Client: The target is a DUF3467 domain-containing protein from Gammaproteobacteria.

Target sequence: MTEKSSVKVKPEVATAETLGNQPKIHWDESDMQSVYANVCNVMGTREEISLVFGSNQTLQPKPGGEVTIKVSNRVMLTPHAAKRFALLLKMGLDQYEQKFGEIKL

Starting minibinder: NGEFQEKLDKILNRLNEAFFLMLYGLIELPKARKKLEELQEEFDDLIEEFEGIVPPEEIERAKRTFKKMMKIAMDYLEEQEEEERRRQ

Folding the sequences together gives this model.
């Protein structure tokens, strides 16, 4: 995402001063939680898209052995919300790569 | 060039914000179109100001990125404008 922090987007109820202007968005972070993830996966049914976040904590996996991904968070989205998120993430990654270089996988 | 990157960052942040507003229906379509057109003009002005000052590779990278981001936003806007015409 951006060079200073991830893009933060929060709705705000419109006020009288928005009668000729855009509404101001207030982001209330008072209950926000933060987690670290270096593994992400997407699962879903027709009705629901789940984003699963976790970390691979296996430092030296053995050949033919089991790799354990510790999952910490699951975010369940409507298909519409998931599509919006994907588009926003793509735009944010484009901006990141412009500033810091292509992310090579 | 730090000044170029700082000004570019501001334009791209505003494009991302405009796109968020469009995705969640927090901006009217005519106003969204005007905002995207303004951002295009500001970007063109930025490029004109710094072409010849910053390396050509940096200019071309900025152009590619802005084009990609604007395409995402503009494609969505056009889809919403088409949807609105069908409802009328």
């Amino acid at each position: 995402m951006t060079e200073k922090s991830s893009v933060k987007v929060k709705p705000e109820v419109a006020t009288a001063e928005t009668l000729g202007n855009q509404p101001k968005i207030h982001w209330d972070e008072s209950d926000m939680q933060s987690v670290y993830a270096n593994v992400c996966n997407v699962m879903g049914t027709r009705e629901e898209i789940s984003l699963v976040f976790g970390s691979n904590q296996t430092l030296q996996p053995k050949p033919g052995g089991e790799v354990t991904i510790k999952v910490s968070n699951r975010v369940m989205l409507t298909p519409h919300a998931a599509k919006r998120f994907a588009l926003l993430l793509k735009m944010g990654l484009d901006q990141y790569e412009q500033k810091f270089g292509e992310i090579k996988l | 060039n730090g000044e170029f990157q700082e000004k570019l960052d501001k334009i791209l942040n505003r494009l991302n914000e405009a796109f968020f507003l469009m995705l969640y229906g927090l901006i009217e379509l005519p106003k969204a179109r005007k905002k995207l057109e303004e951002l295009q003009e500001e970007f063109d002005d930025l490029i004109e100001e710094f072409e010849g000052i910053v390396p050509p590779e940096e200019i071309e990278r900025a152009k590619r990125t802005f084009k990609k981001m604007m395409k995402i936003a503009m494609d969505y806007l056009e889809e919403q404008e088409e949807e609105e015409r069908r409802r009328q």

Consultant: Every structure and outcome here is a computed prediction, and no binding has been measured.

Client: What does Phe19Leu + Leu21Arg do to the binder?

Consultant: Predicted binding is much stronger. On the binder's first helix, Leu19 covers the same target residues as the phenylalanine: Leu87, Leu88 and Met91. Binder Leu21 only grazes a target loop, whereas Arg21 hydrogen-bonds to the backbone of Pro23 there and rests against Ile25. Binder Leu23 and Leu26 also gain packing. Better seating and a polar anchor may both help, and this pair carries forward in the best design so far.

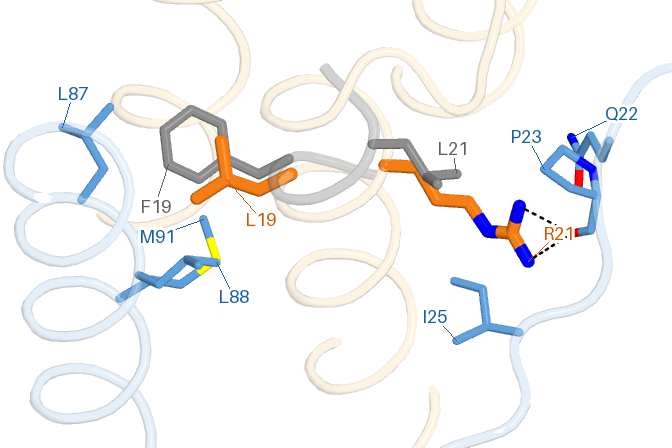
Phe19Leu + Leu21Arg near target Pro23, Ile25, Leu87, Leu88 and Met91, with old side chains gray, new ones orange and target residues blue. Dashes in these pictures mark polar contacts in a single prediction; the text counts only contacts that most of the models share.

Client: How about Leu23Tyr + Lys68Arg?

Consultant: This mutant has far weaker predicted binding, with no reliable placement on the target. In the best design so far, binder Leu23 nestles against target Arg84, Leu87 and Leu88, while Lys68, on the binder's third helix, forms a salt bridge with target Asp94. Arginine keeps the charge, so I suspect the bulky tyrosine fits poorly, though either replacement could be responsible.

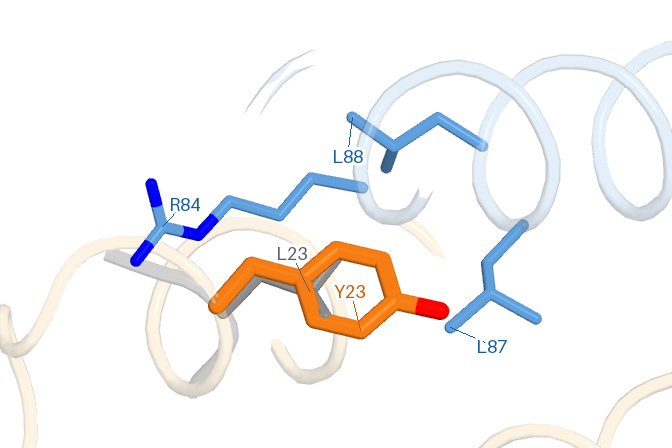
Leu23Tyr laid onto the earlier pose, beside target Arg84, Leu87 and Leu88.

Client: And Leu15Tyr + Leu19Asn?

Consultant: Predicted binding is much weaker, and the binder's position becomes uncertain. Its Leu15 only brushes target Met91, but its Leu19 sits on the hydrophobic patch of Leu87, Leu88 and Met91. Asparagine there would put an amide against groups that offer little hydrogen bonding, a plausible cost whatever the tyrosine does.

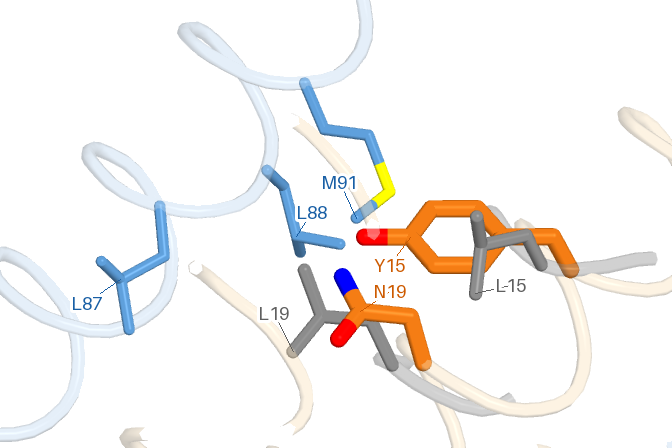
Leu15Tyr + Leu19Asn laid onto the earlier pose, with target Leu87, Leu88 and Met91.

Client: What happens with Asp9Asn + Met69Gln?

Consultant: Binding is predicted to be far weaker, with no dependable arrangement of the complex. Binder Asp9 normally pairs with target Lys99, and binder Met69 lies against target Met91 and Gln95. One replacement removes the charge needed for a salt bridge and the other makes a greasy side chain polar, so both could hurt.

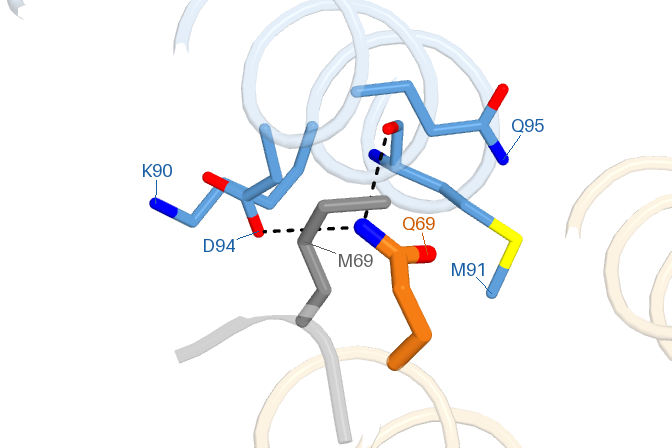
Met69Gln with target Lys90, Met91, Asp94 and Gln95.

Client: What about Leu26Met + Ile72Val?

Consultant: The prediction is weaker binding. In a binder loop, Met26 keeps the leucine's contacts with target Pro23 and Ile25. On the third helix, binder Ile72 reaches target Leu87, Lys90 and Met91, but the shorter valine loses Lys90. That thinner packing may account for the decline.

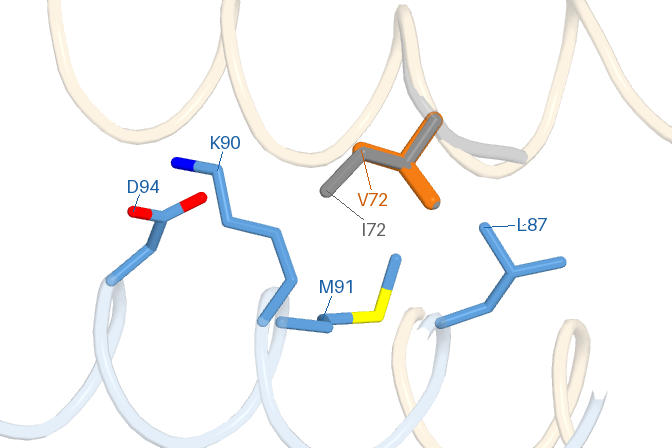
Ile72Val with target Leu87, Lys90, Met91 and Asp94.

Client: How does Arg21Leu + Thr65Ser fare?

Consultant: Its predicted binding is weaker. Restoring leucine at binder position 21 removes the hydrogen bond to target Pro23, and binder Leu26 slips off target Ile25. Binder Ser65 still meets target Gln98, as the threonine does. This suggests that Arg21 helps secure the target loop, although the serine may share the blame.

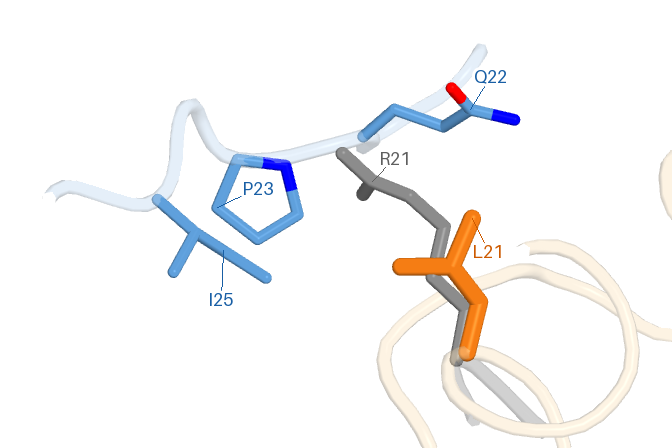
Arg21Leu beside target Gln22, Pro23 and Ile25.

Client: What comes of Phe20Trp + Tyr76Leu?

Consultant: Weaker binding is predicted. Binder Trp20 meets target Ile25, Trp27 and Leu88 just as phenylalanine does, while binder position 76 loses its faint touch on target Leu87. However, binder Leu19 leaves target Leu87, and binder Arg21 and Leu26 leave target Ile25. The larger ring may be propping its neighbors away from the surface.

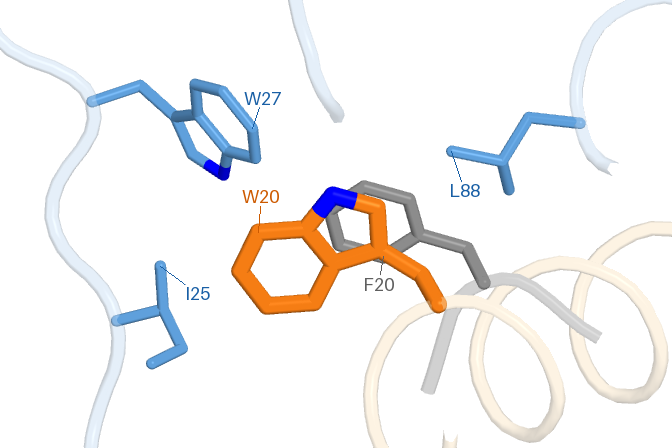
Phe20Trp with target Ile25, Trp27 and Leu88.

Client: And Arg61Ile + Ile72Met?

Consultant: Here predicted binding is weaker. Arg61, on the binder's third helix, donates a hydrogen bond to the backbone of target Gln98, whereas isoleucine can only lean on that residue. Binder Met72 keeps the isoleucine's partners, but binder Lys68 loses its packing against target Asp94. The missing hydrogen bond could matter, as could exchanging a branched side chain for a more flexible one at 72.

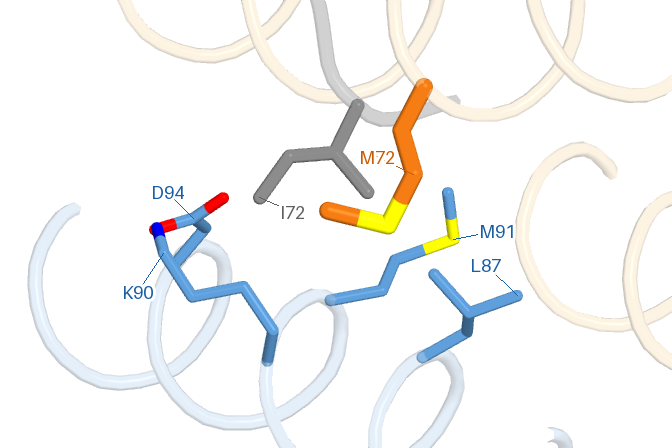
Ile72Met with target Leu87, Lys90, Met91 and Asp94.

Client: What does Leu23Arg + Arg61Val give?

Consultant: It gives much weaker predicted binding and no trustworthy binding position. Arginine at binder position 23 would bring a positive charge up to target Arg84 and the nonpolar Leu87 and Leu88, a likely mismatch. Valine at binder position 61 also lacks the side-chain donor for the backbone of target Gln98.

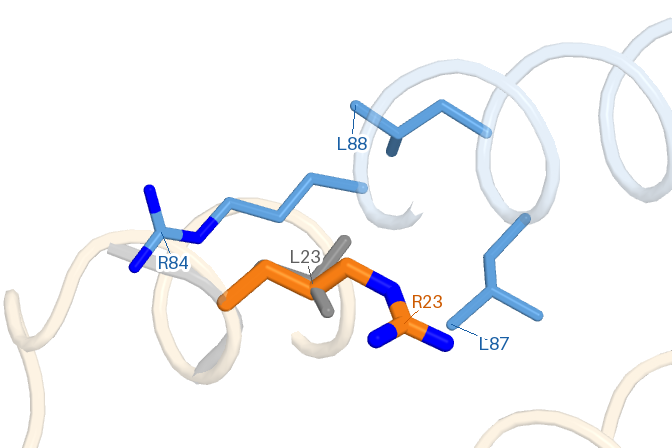
Leu23Arg laid onto the earlier pose, near target Arg84, Leu87 and Leu88.

Client: How about Asn16Phe + Glu28Pro?

Consultant: Predicted binding is stronger. Asn16, on the binder's first helix, contacts only target Met91, while phenylalanine spreads across Leu88, Met91 and Gly92. Glycine has no side chain, which probably leaves room for a ring to lie against the target helix. Binder position 28 makes no lasting target contact either way, though proline might stiffen its loop. Both replacements join the best design so far.

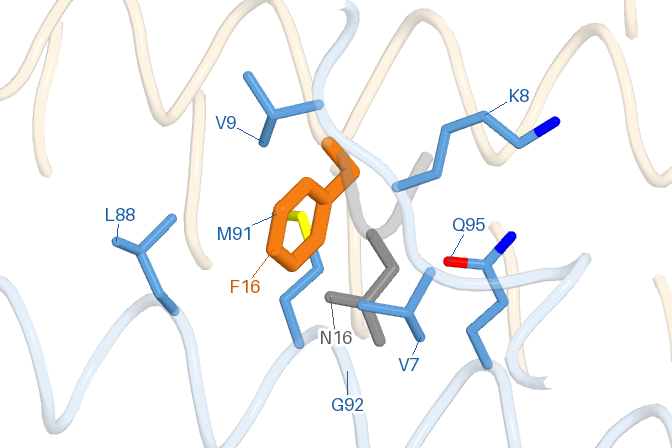
Asn16Phe with target Leu88, Met91, Gly92 and Gln95.

Client: What is the effect of Leu23Ala + Ile72Arg?

Consultant: The modelled binding is far weaker. Binder Ala23 keeps the backbone hydrogen bond to target Arg84 but cannot reach Leu87 or Leu88. Binder Arg72 gains a salt bridge with target Asp94 while giving up Leu87 and Met91. Both positions withdraw from the hydrophobic patch, and the new charge pair apparently cannot make up for that.

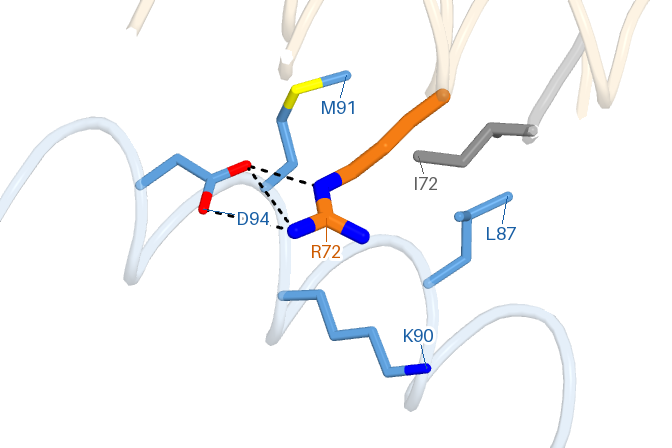
Ile72Arg with target Leu87, Lys90, Met91 and Asp94.

Client: And Arg21Tyr + Met69Leu?

Consultant: This pair makes predicted binding much weaker. Binder Tyr21 still hydrogen-bonds to target Pro23 and covers Ile25, and it adds Gln22. Binder Leu69 retains target Met91 and Asp94 but loses the methionine's contact with Gln95, and binder Lys68 stops packing against Asp94. Methionine's reach may matter, but these modest shifts do not fully explain so large a drop.

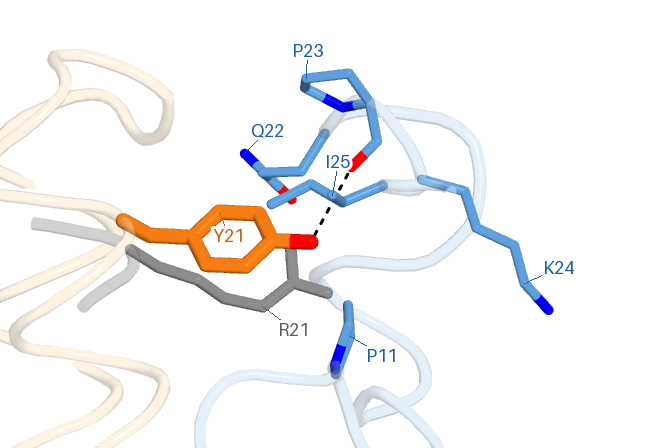
Arg21Tyr beside target Gln22, Pro23 and Ile25.

Client: What about Ile27Val + Ala62Gly?

Consultant: Binding is expected to be weaker, and the contacts do not show why. Binder loop position 27 touches target Gln22 with either side chain, and binder position 62 has no persistent target partner. Glycine tends to destabilize helices, so the cost may lie within the binder's third helix.

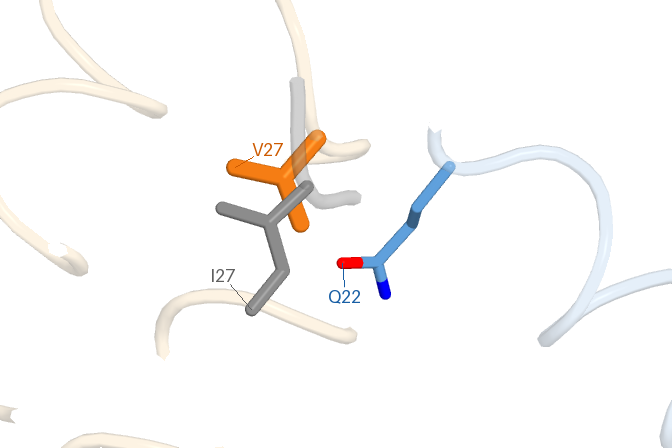
Ile27Val next to target Gln22.

Client: How does Phe16Leu + Ala73Val compare?

Consultant: It comes out weaker in predicted binding. Binder Leu16 holds target Leu88 and Met91 but misses Gly92, which the ring covers. Binder Val73 presses on Met91 more than alanine does, yet binder Leu23 loses target Leu87 and binder Lys68 loses packing on Asp94. Leucine may underfill its site, or valine may nudge the binder out of place.

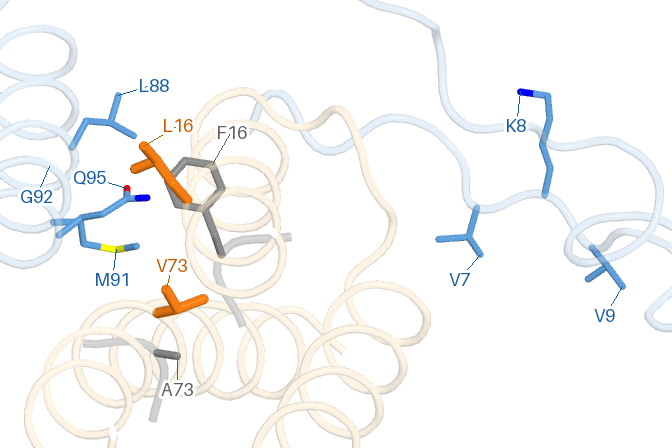
Phe16Leu + Ala73Val with target Leu88, Met91, Gly92 and Gln95.

Client: What happens with Glu17Pro + Arg61Met?

Consultant: Predicted binding becomes far weaker. Binder Met61 settles against target Gln98, which Arg61 only skims in the best design so far. Binder position 17 has no regular target contact, but proline lacks the backbone NH that a helix needs. A distorted first helix would fit the changes nearby, where binder Phe16 shifts from target Leu88 toward Gln95 and binder Leu23 loses Leu87.

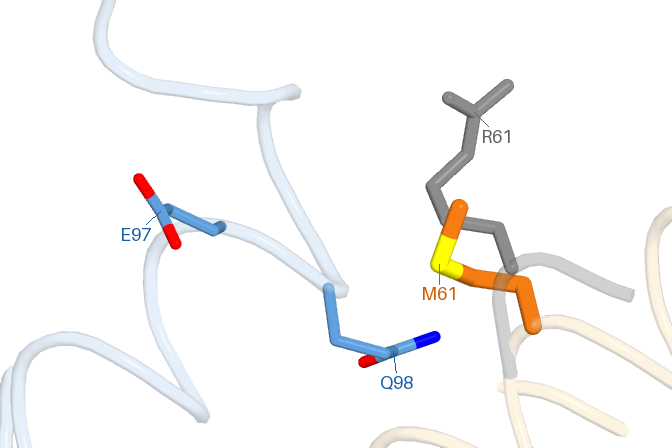
Arg61Met near target Glu97 and Gln98.

Client: And Phe16Tyr + Met69Pro?

Consultant: The mutant is much weaker in predicted binding, and its placement is unreliable. Tyrosine adds a hydroxyl where binder Phe16 lies over target Leu88, Met91 and Gly92. Proline removes the binder methionine that spans target Met91, Asp94 and Gln95, and may kink the third helix. With so disruptive a partner, the tyrosine cannot be judged separately.

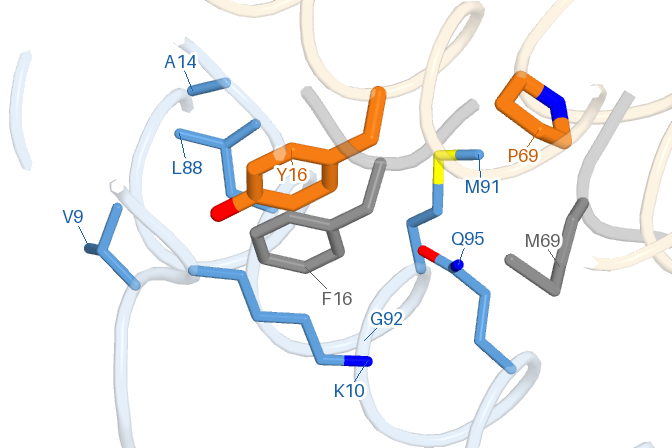
Phe16Tyr + Met69Pro with target Leu88, Met91, Gly92 and Gln95.

Client: What does Phe16Asn + Lys31Arg do?

Consultant: It makes predicted binding weaker. Back as asparagine, binder position 16 keeps target Met91 and loses Leu88 and Gly92. On the binder's second helix, Arg31 rests on target Gln22, whereas lysine only grazes Asn21. The loss of the ring's hydrophobic coverage seems the likelier cause.

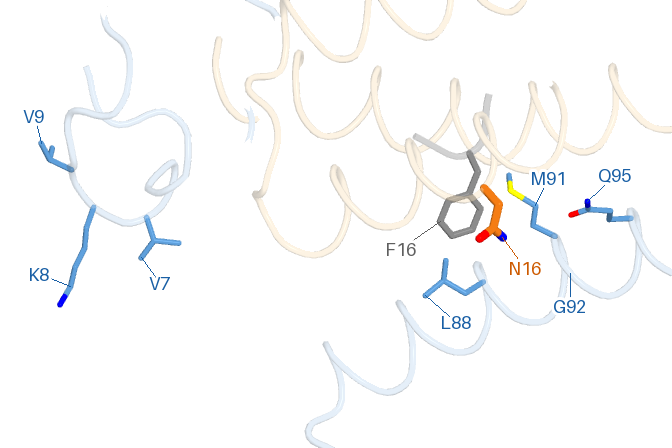
Phe16Asn with target Leu88, Met91, Gly92 and Gln95.

Client: How about Lys31Arg + Tyr76Phe?

Consultant: Predicted binding is about the same, so the best design so far stands. Binder Arg31 just brushes target Thr18 and Gln22, and binder position 76 stays at the fringe of target Leu87 with or without its hydroxyl. Since Arg31 appears tolerated here, the previous mutant's decline more probably comes from losing Phe16.

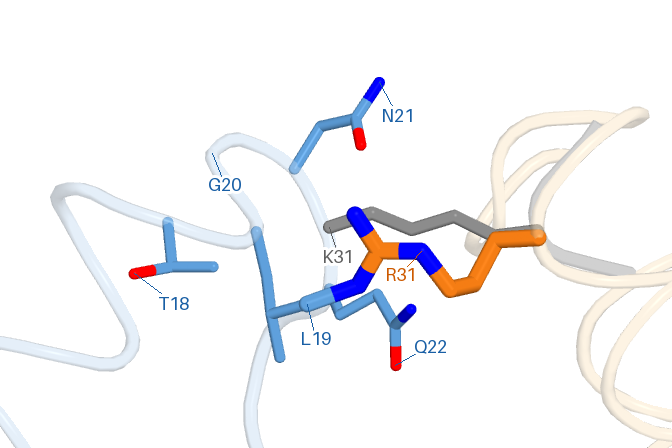
Lys31Arg near target Thr18, Asn21 and Gln22.

Client: And Asn13Thr + Leu26Ile?

Consultant: There is little change in predicted binding, and the pair is not carried forward. Binder Thr13 preserves the hydrogen bond to target Gln95, and binder Ile26 keeps target Pro23 and Ile25. Binder Asp9 trades its salt bridge with target Lys99 for a hydrogen bond to Gln95, while binder Leu12 and Leu15 gain packing. These exchanges seem to balance out.

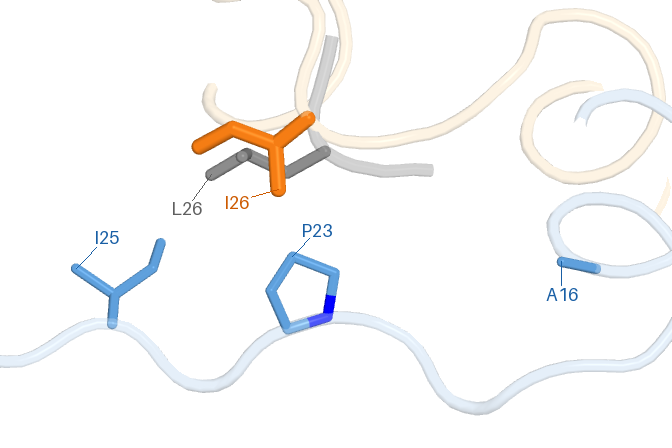
Leu26Ile with target Ala16, Pro23 and Ile25.

Client: Which design is best overall?

Consultant: The one carrying Asn16Phe + Phe19Leu + Leu21Arg + Glu28Pro. Its predicted binding is much stronger than the starting design's, and its interface is modelled with confidence.

Final sequence: NGEFQEKLDKILNRLFEALFRMLYGLIPLPKARKKLEELQEEFDDLIEEFEGIVPPEEIERAKRTFKKMMKIAMDYLEEQEEEERRRQ

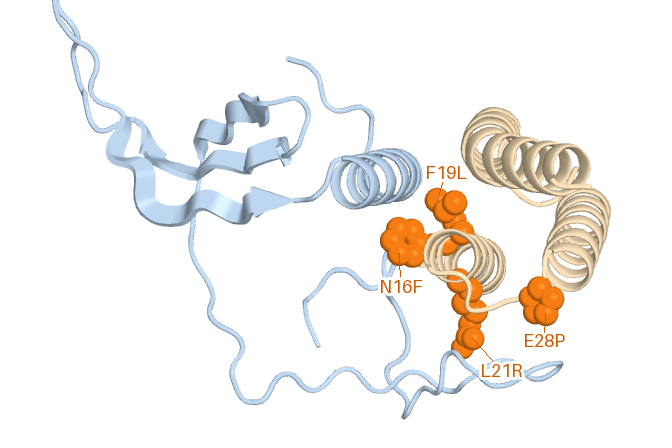
The whole final complex, with the target pale blue, the binder pale orange and side chains that differ from the start as orange spheres.

Client: What does this target want from a binder?

Consultant: The predictions favor close hydrophobic coverage of target Leu87, Leu88, Met91 and Gly92. On the binder, that means a flat ring at 16, leucine at 19 and 23, methionine at 69 and isoleucine at 72. Binder Phe20, Arg21 and a leucine or isoleucine at 26 engage the target loop around Pro23 and Ile25, with the arginine bonding to its backbone.

Polar partners line the edge, where binder Gln5 meets target Gln98, binder Asn13 meets Gln95 and binder Asp9 meets Lys99. There seems to be some latitude here, as there is for conservative replacements at binder positions 31 and 76.

The predictions disfavor polar or charged side chains on the hydrophobic patch, extra bulk at binder positions 20 and 23, shorter side chains at 23 and 72, and proline or glycine inside the binder's helices. Because the replacements come in pairs, each single-position preference remains an inference.